# A nanobody at the helical face of a GIY-YIG domain

How does a binder cover a surface where greasy and polar side chains lie side by side? Burying a leucine is usually rewarding, but burying a glutamine or a charged group costs it its water, and something must make up the loss. Our target, a GIY-YIG domain-containing protein from Pseudomonadota, poses this problem at a largely helical site, where leucines and an isoleucine mingle with glutamines, arginines and a glutamate.

Target sequence: MPADRTWWLYLIECRGGGIYTGIALDVEKRYQQHVTGKGARYTRMNPPVRLLARRAYPDHRSAAQAERQIKQLAPLEKRQLAIALHNHG

Starting nanobody: EVQLVESGGGLVQPGGSLTLSCAASGSSVSDAVMAWYRQAPGKKRELVAGILTAGDTFYMDSVKGRFTISRDNAKNSVYLQMNSLRAEDTAVYYCAAISPDYSKRGSYWGQGTLVTVSS

Here is the predicted structure of the unmutated complex.
């Protein structure tokens, strides 16, 4: 089997204080799509303020699992996770 | 359906350590986000720490550096190592599975274990 490509989970702080969770192969490109209104309905209605954090996963399956799990978190929990991912060693 | 049972609470001096355990039964929690919450008298229940299935952890600021959440999927268990305990850590500690269904039910909380930090 070909080697899996690294997938990234990312967290965006949006206008109004909400946090958008997504996955992508190229976080910077995807973030710019969100910024320009070409990303998701949520980020069109609640424009991005900043990219809070990102984390690499070895494949799409593991990144998608993490995305589903993080979407279950309350806003404060998502923010604490973003801080941990940003400040990790 | 999962049942969660917390243990390991007790009376400890400031600066001391305790390890809390959360044993899950009925179903595996290996695919769940697991967390510890605590509730001090007269206060709302608050998040302490959480852990994703991939091992990523998160902590409230007041416990960061002192507490460590971990999981052992082979034992269907979650742990909270608490070091450098302070009086403000006194609370009933609850293990929880975080899900949309959980927030609308109560079946994913244990009964809690009391931690008292006092001289």
């Amino acid at each position: 089997m070909p080697a899996d490509r690294t997938w990234w989970l990312y967290l965006i702080e949006c206008r109004g204080g909400g946090i958008y969770t997504g996955i992508a192969l190229d976080v910077e490109k995807r973030y710019q799509q969100h910024v320009t209104g070409k990303g998701a309905r949520y980020t069109r209605m609640n424009p991005p303020v900043r990219l809070l954090a990102r984390r690499a996963y070895p494949d799409h399956r593991s990144a998608a699992q993490a995305e589903r799990q993080i979407k279950q978190l309350a806003p404060l929990e998502k923010r604490q996770l973003a801080i941990a991912l940003h400040n990790h060693g | 359906e999962v049942q969660l049972v917390e243990s390991g609470g007790g009376l400890v001096q400031p600066g001391g350590s305790l390890t809390l355990s959360c044993a899950a039964s009925g179903s595996s929690v290996s695919d769940a986000v697991m967390a510890w919450y605590r509730q001090a008298p007269g206060k709302k229940r608050e998040l302490v720490a959480g852990i994703l299935t991939a091992g990523d952890t998160f902590y409230m600021d007041s416990v960061k550096g002192r507490f460590t959440i971990s999981r052992d999927n082979a034992k269907n268990s979650v742990y909270l190592q608490m070091n450098s305990l302070r009086a403000e850590d006194t609370a009933v500690y609850y293990c929880a599975a975080i899900s949309p269904d959980y927030s609308k039910r109560g079946s994913y909380w244990g009964q809690g274990t009391l931690v008292t930090v006092s001289s």

Every structure and verdict here comes from computation, and none from measurement at the bench. Residues are numbered sequentially along each chain, with no antibody numbering scheme. Each mutant is made from the best design so far, the incumbent, and compared with it. Substitutions are always in the binder.

At the start, the binder's CDR1 loop meets target Q69, and CDR3 meets target Q72. CDR2 stretches from target R55 to target L73, Q80 and L81, while the framework lies against target E77.

## CDR2 and CDR1 beside target L73

Q: What happens when F58→Y adds a hydroxyl to a ring in CDR2?

A: The modelled interface improves. Tyrosine keeps the phenylalanine's contacts with target L73, Q80 and L81, and also reaches target E77, forming a hydrogen bond that may explain the gain. In the binder's framework, M60 now meets target L76, and K64 hydrogen-bonds to target Q80. This mutant becomes the incumbent.

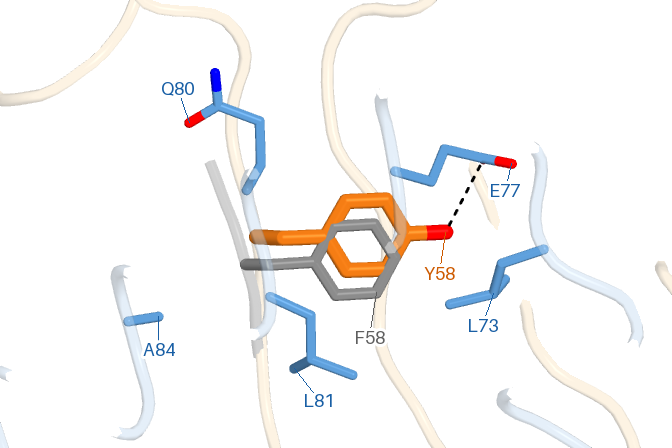
F58→Y is shown with the old side chain in gray, the new one in orange, and target L73, E77, Q80, L81 and A84 in blue. Here and below, any dashes link polar atoms that lie close in one sampled model; the text counts only contacts that most of the models share.

Q: How does V33→L, which lengthens a CDR1 side chain, fare?

A: It ranks better and is carried forward. Valine rests on target Q69, whereas leucine spans both Q69 and L73. The backbones of binder D31 and I98 gain hydrogen bonds to target Q69, although binder T53 lets go of that glutamine and binder L52 leaves target I70. The longer hydrophobic reach seems to help the neighboring loops settle around the glutamine.

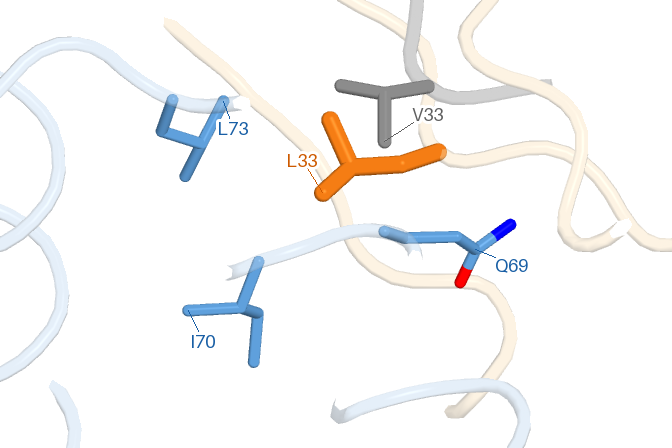
V33→L appears beside target Q69, I70 and L73.

## Across the three loops

Q: Suppose we combine A54→D and Y58→L in CDR2 with I98→H and G106→N in CDR3?

A: The modelled interface deteriorates sharply, and the binder shifts on the target. Position 58 trades target Q80 for L85, and position 98 leaves target Q69 and Q72 for L73. The backbone hydrogen bonds from binder positions 31 and 98 to target Q69 disappear. Binder D54 stays marginal, N106 hydrogen-bonds to target Q72, and binder R45 forms a salt bridge with target E77. The new polar contacts apparently fail to compensate, though no single substitution can be blamed.

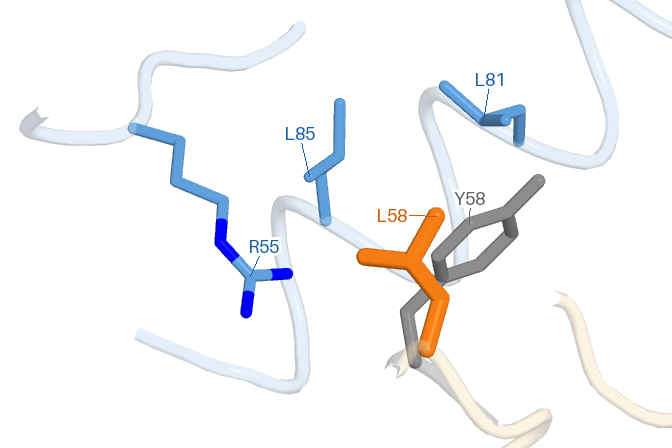
Y58→L is shown near target R55, L81 and L85, with the old binder laid onto the new pose.

Q: And if Y58→L comes with T53→I in CDR2, plus Y102→H and G106→L in CDR3?

A: This mutant ranks far worse. Leucine 58 keeps target L81 but loses Q80, and the framework contacts of binder M60 and K64 go too. Binder I53 gains packing against target Q65 and Q69, position 102 exchanges packing on target R68 for a backbone hydrogen bond, and position 106 finds no lasting partner. The missing ring at 58 is a suspect, but is not isolated here.

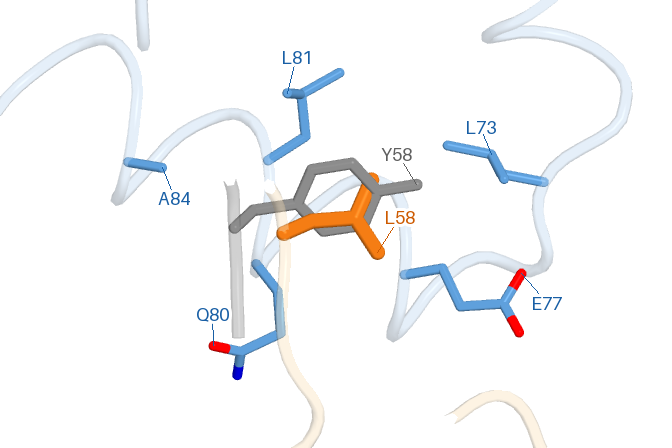
Y58→L is drawn among target L73, E77, Q80, L81 and A84.

Q: What about larger side chains in every loop, with A32→Q, T57→F, I98→Y and Y102→W?

A: The combination is computed to be strongly unfavorable, and the binder cannot be placed reliably. In the incumbent, positions 32 and 57 only graze the target, while I98 fits against target Q69 and Q72 and Y102 against target R68. Extra bulk in CDR3 may spoil that fit, but there are no trustworthy new contacts to check.

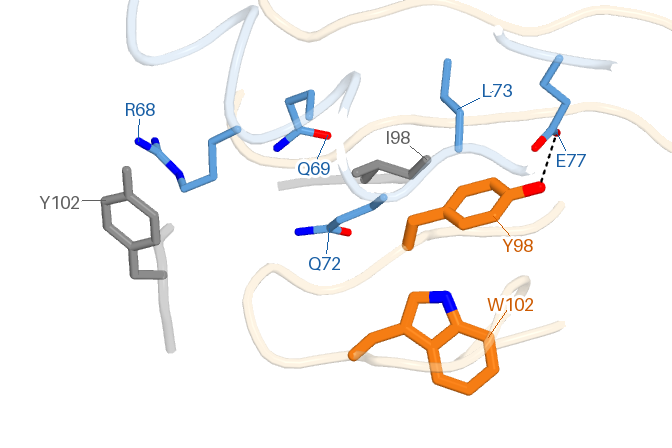
I98→Y and Y102→W appear with target R68, Q69, Q72, L73 and E77.

Q: What follows from L52→F and T53→P in CDR2, together with P100→A and Y102→P in CDR3?

A: They are predicted to impair binding severely. Locally, little changes: position 52 adds target I70 to L81, position 53 stays peripheral, and positions 100 and 102 keep their partners. Elsewhere, binder L33, D56 and Y58 lose their packing against target L73, L85 and Q80, respectively. Proline restricts the backbone, so altered loop shapes could be responsible, but the local contacts do not explain so large a drop.

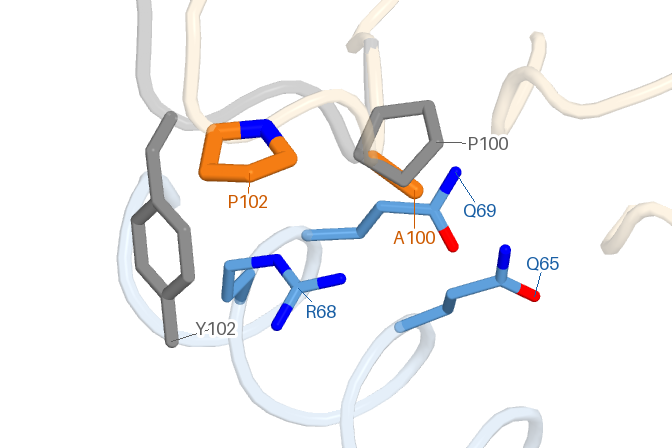
P100→A and Y102→P are shown beside target Q65, R68 and Q69.

## Side chains of CDR1 and CDR2

Q: Does removing a methyl group from CDR2, with A54→G, matter?

A: It is predicted to be harmless, with no gain, so the incumbent stays. Alanine only brushes target R55 and Y57, and glycine still brushes R55. The methyl group seems to contribute little.

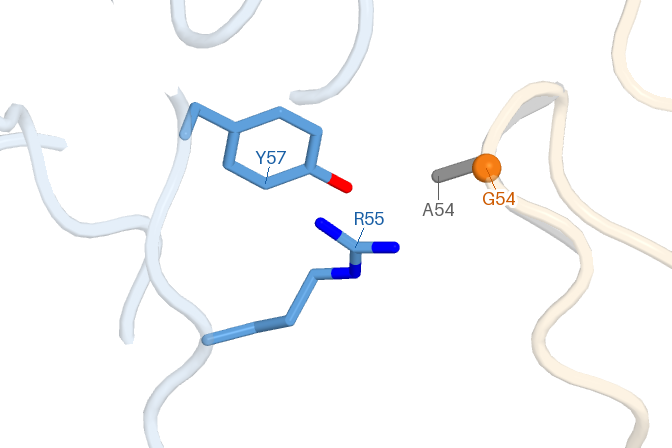
A54→G is drawn next to target R55 and Y57.

Q: What does a small polar side chain do in CDR1, with L33→S?

A: The mutant ranks far worse. Serine falls short of target L73 and scarcely reaches Q69. Binder L52 and T53 recover contacts with target I70 and Q69, respectively, but binder D31 loses its backbone hydrogen bond, and packing against target E77 and L85 thins. Taken with valine, this suggests that position 33 needs hydrophobic reach.

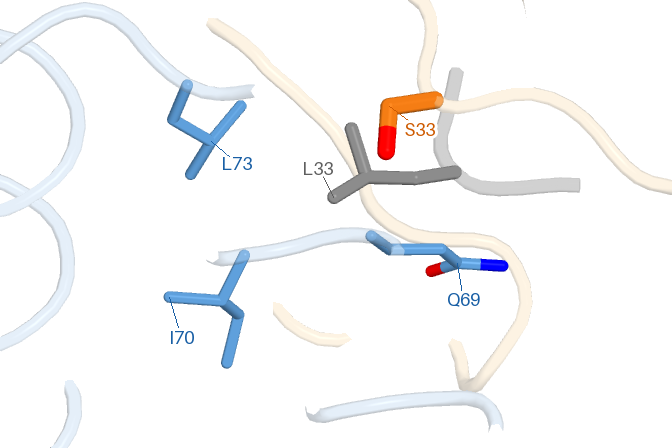
L33→S appears with target Q69, I70 and L73.

Q: With leucine at 33, what comes of Y58→F, a return to the starting residue?

A: The substitution is computed to be favorable, giving a new incumbent. Either ring now lies against target Q80 and L81, and with phenylalanine, binder L52 regains target I70. The tyrosine's hydrogen bond to target E77 is no longer evident in the L33 background, so its hydroxyl may have stopped paying for its burial. A preference seen in one background can reverse in another.

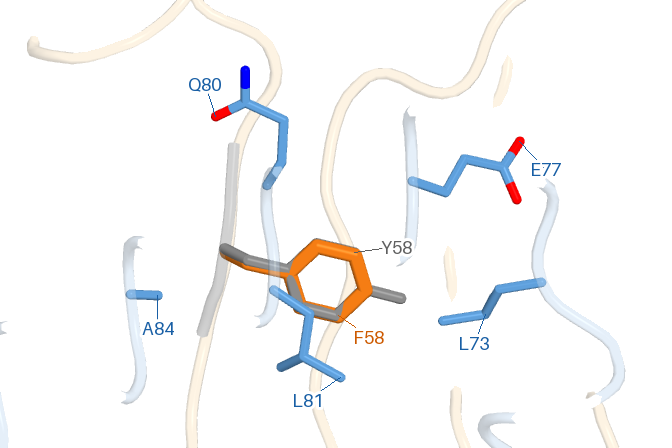
Y58→F is shown among target L73, E77, Q80, L81 and A84.

Q: How does CDR1 respond to an imidazole ring, with L33→H?

A: The modelled interface deteriorates badly. Leucine sits against target Q69 in the incumbent, whereas the mutant has no dependable docking arrangement. Histidine has ample size, so its polarity or flat shape is the likelier difficulty.

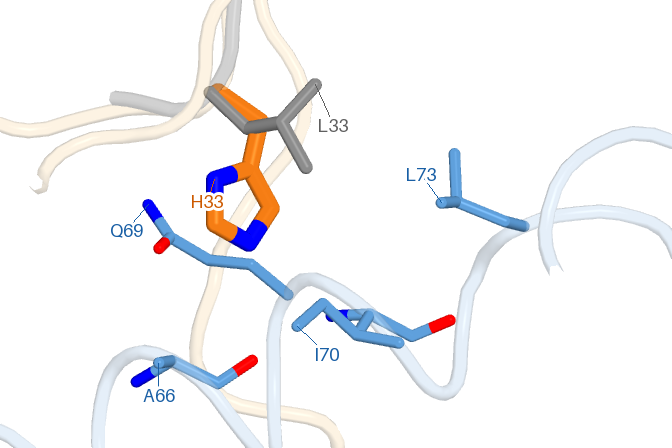
L33→H is laid onto the earlier design's pose, near target A66, Q69, I70 and L73.

## Along the target's helices, from Q65 to L85

Q: What if P100→S opens the proline ring in CDR3?

A: The ranking hardly moves, and the incumbent is retained. Serine preserves the packing against target Q65 and Q69 and the backbone hydrogen bond to target R68, and adds packing on that arginine. These contacts do not appear to require proline.

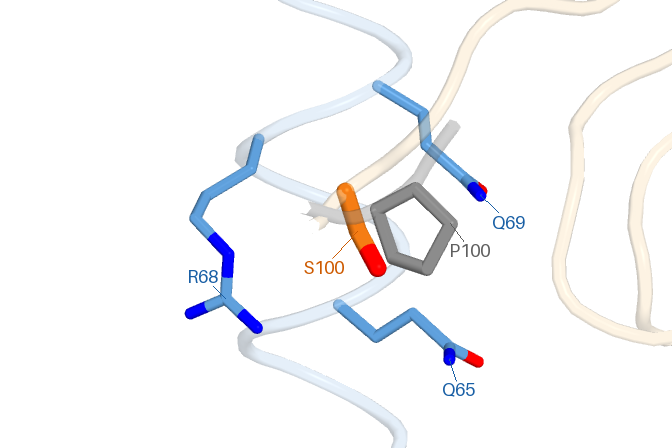
P100→S is drawn with target Q65, R68 and Q69.

Q: What does F58→L do on its own in CDR2?

A: It is predicted to be very harmful. Leucine holds target L81 but gives up Q80, and binder M60 parts from target L76. Hydrophobicity alone seems insufficient: a broad aromatic ring can cover the neighboring glutamine as well as the leucine. This substitution may well contribute to the poor showing of both earlier mutants carrying L58.

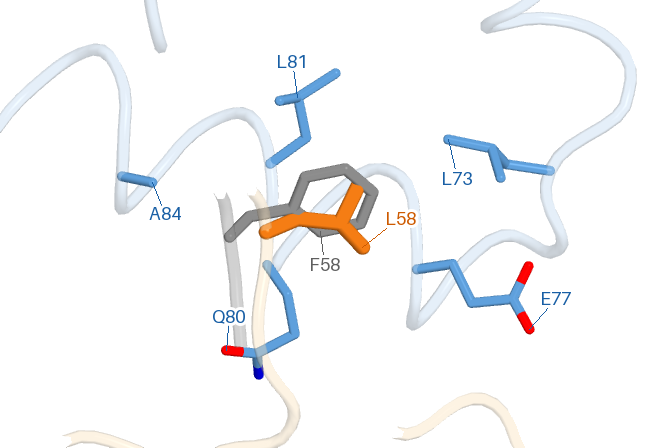
F58→L appears beside target L73, E77, Q80, L81 and A84.

Q: Where do L33→H, A54→S, D56→N and Y102→W, spread over all three loops, leave us?

A: With a mutant that ranks far worse and has no reliable position on the target. Asparagine lacks the charge behind binder D56's salt bridge to target R55, while positions 54 and 102 have only glancing contacts to lose. Since L33→H alone is similarly damaging, we cannot judge the other substitutions from this result.

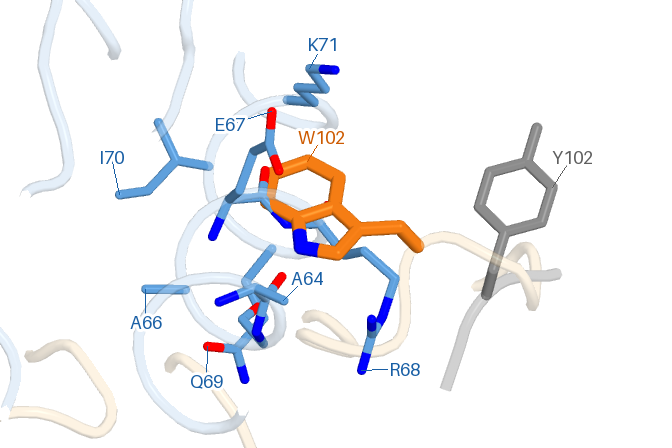
Y102→W is laid onto the earlier design's pose, beside target residues A64 through K71.

Q: Taken alone, how does T53→P in CDR2 fare?

A: It is computed to be neutral and is not adopted here. Threonine and proline both merely skim target Q69, and the loop apparently accepts the constrained backbone.

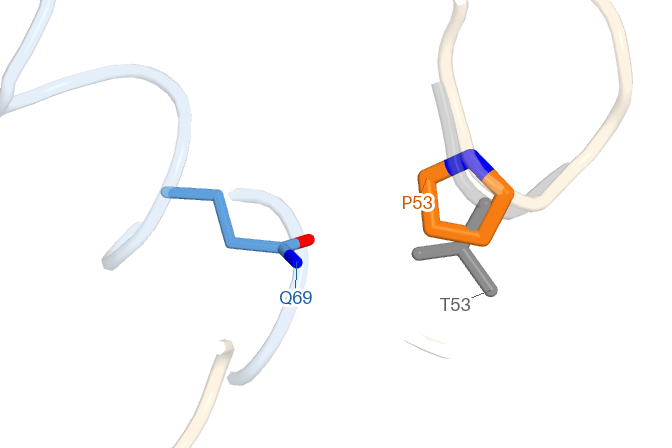
T53→P is shown next to target Q69.

Q: What is the effect of a negative charge in CDR3, through Y102→E?

A: The mutant ranks about level with the incumbent, which stays. Tyrosine by now makes only light contact with target R68. Glutamate packs against that arginine but forms no salt bridge, a reminder that nearby opposite charges do not guarantee a gain.

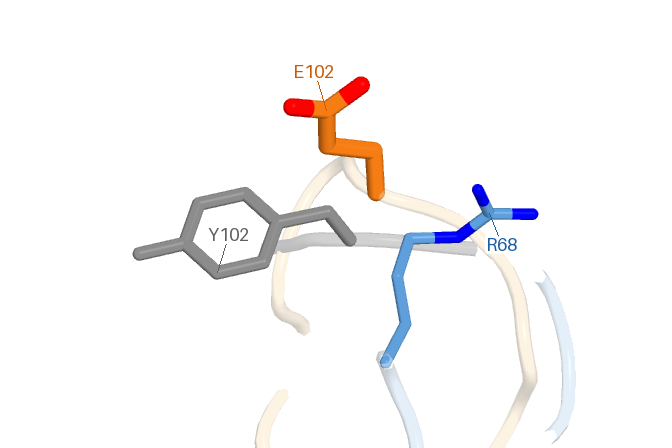
Y102→E is drawn beside target R68.

## CDR2 and its neighbors around target Q69 and I70

Q: What happens in CDR2 with L52→H?

A: It is predicted to impair binding greatly, and the binder's placement becomes uncertain. Leucine bridges target I70 and L81, both nonpolar. Histidine would probably bury polar nitrogens there without suitable partners.

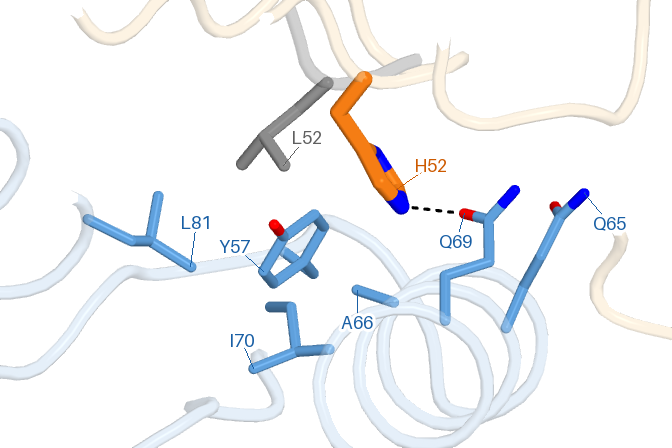
L52→H appears with target Y57, Q65, A66, Q69, I70 and L81.

Q: What about A32→Y in CDR1, T53→P and T57→I in CDR2, and D101→Y in CDR3?

A: Together they are predicted to be helpful, and all are kept. Proline 53 now rests against target Q69, and tyrosine 101 grazes target Q65 and R68, where aspartate has no consistent contact. Positions 32 and 57 still only brush target Q69 and A84, respectively, and binder L52 loses target I70. These modest changes do not clearly explain the gain. T53→P is neutral alone, so the credit stays with the combination.

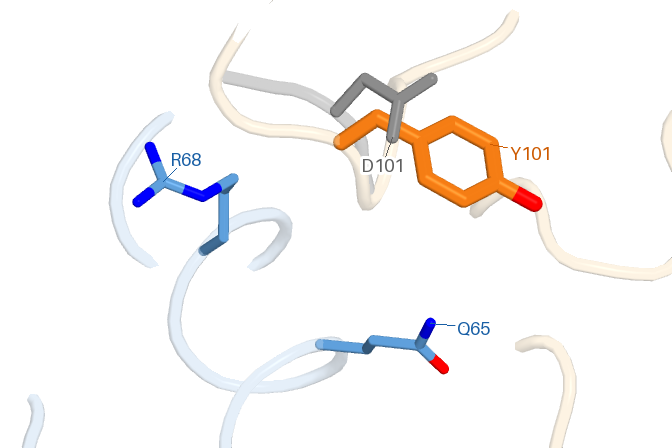
D101→Y is shown near target Q65 and R68.

## The whole interface

That mutant is the best design overall. It ranks far better than the start and has a confidently predicted interface. It carries A32→Y, V33→L, T53→P, T57→I and D101→Y, with phenylalanine back at 58.

Final nanobody: EVQLVESGGGLVQPGGSLTLSCAASGSSVSDYLMAWYRQAPGKKRELVAGILPAGDIFYMDSVKGRFTISRDNAKNSVYLQMNSLRAEDTAVYYCAAISPYYSKRGSYWGQGTLVTVSS

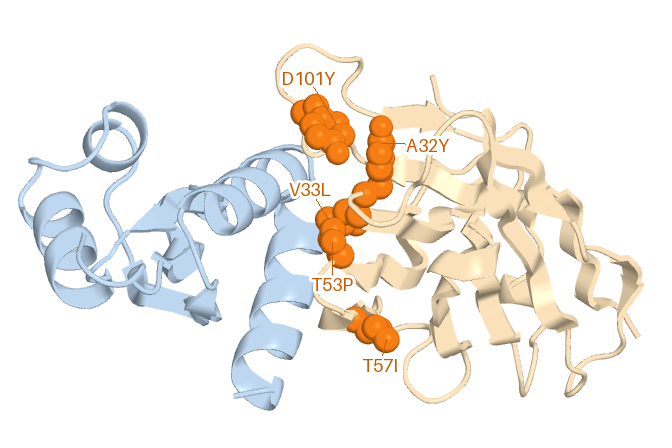
The final complex is shown with the target in pale blue, the binder in pale orange, and side chains that differ from the start as orange spheres.

What, then, does this target want from a binder? The predictions favor well-fitted hydrophobic side chains at binder positions 33, 52 and 58: leucine at 33 to reach target Q69 and L73, leucine at 52 against target L81, and an aromatic ring at 58 across target L73, Q80 and L81. With L33 present, they prefer phenylalanine to tyrosine for that ring.

Around this center, the favored model gives the target's polar groups partners. Binder D56 pairs with target R55, while framework Y37 and K64 hydrogen-bond to target E77 and Q80, respectively. The binder's backbone engages target Q69 through positions 31 and 98, and target Q72 through position 99. None of these positions is tested alone, so their importance is inferred from the structure.

The predictions leave some freedom at binder positions 53, 54, 100 and 102, where the single substitutions tried make little difference. They argue against a small or polar residue at 33, histidine at 52 and leucine at 58, and they suggest caution about changing several established contacts at once.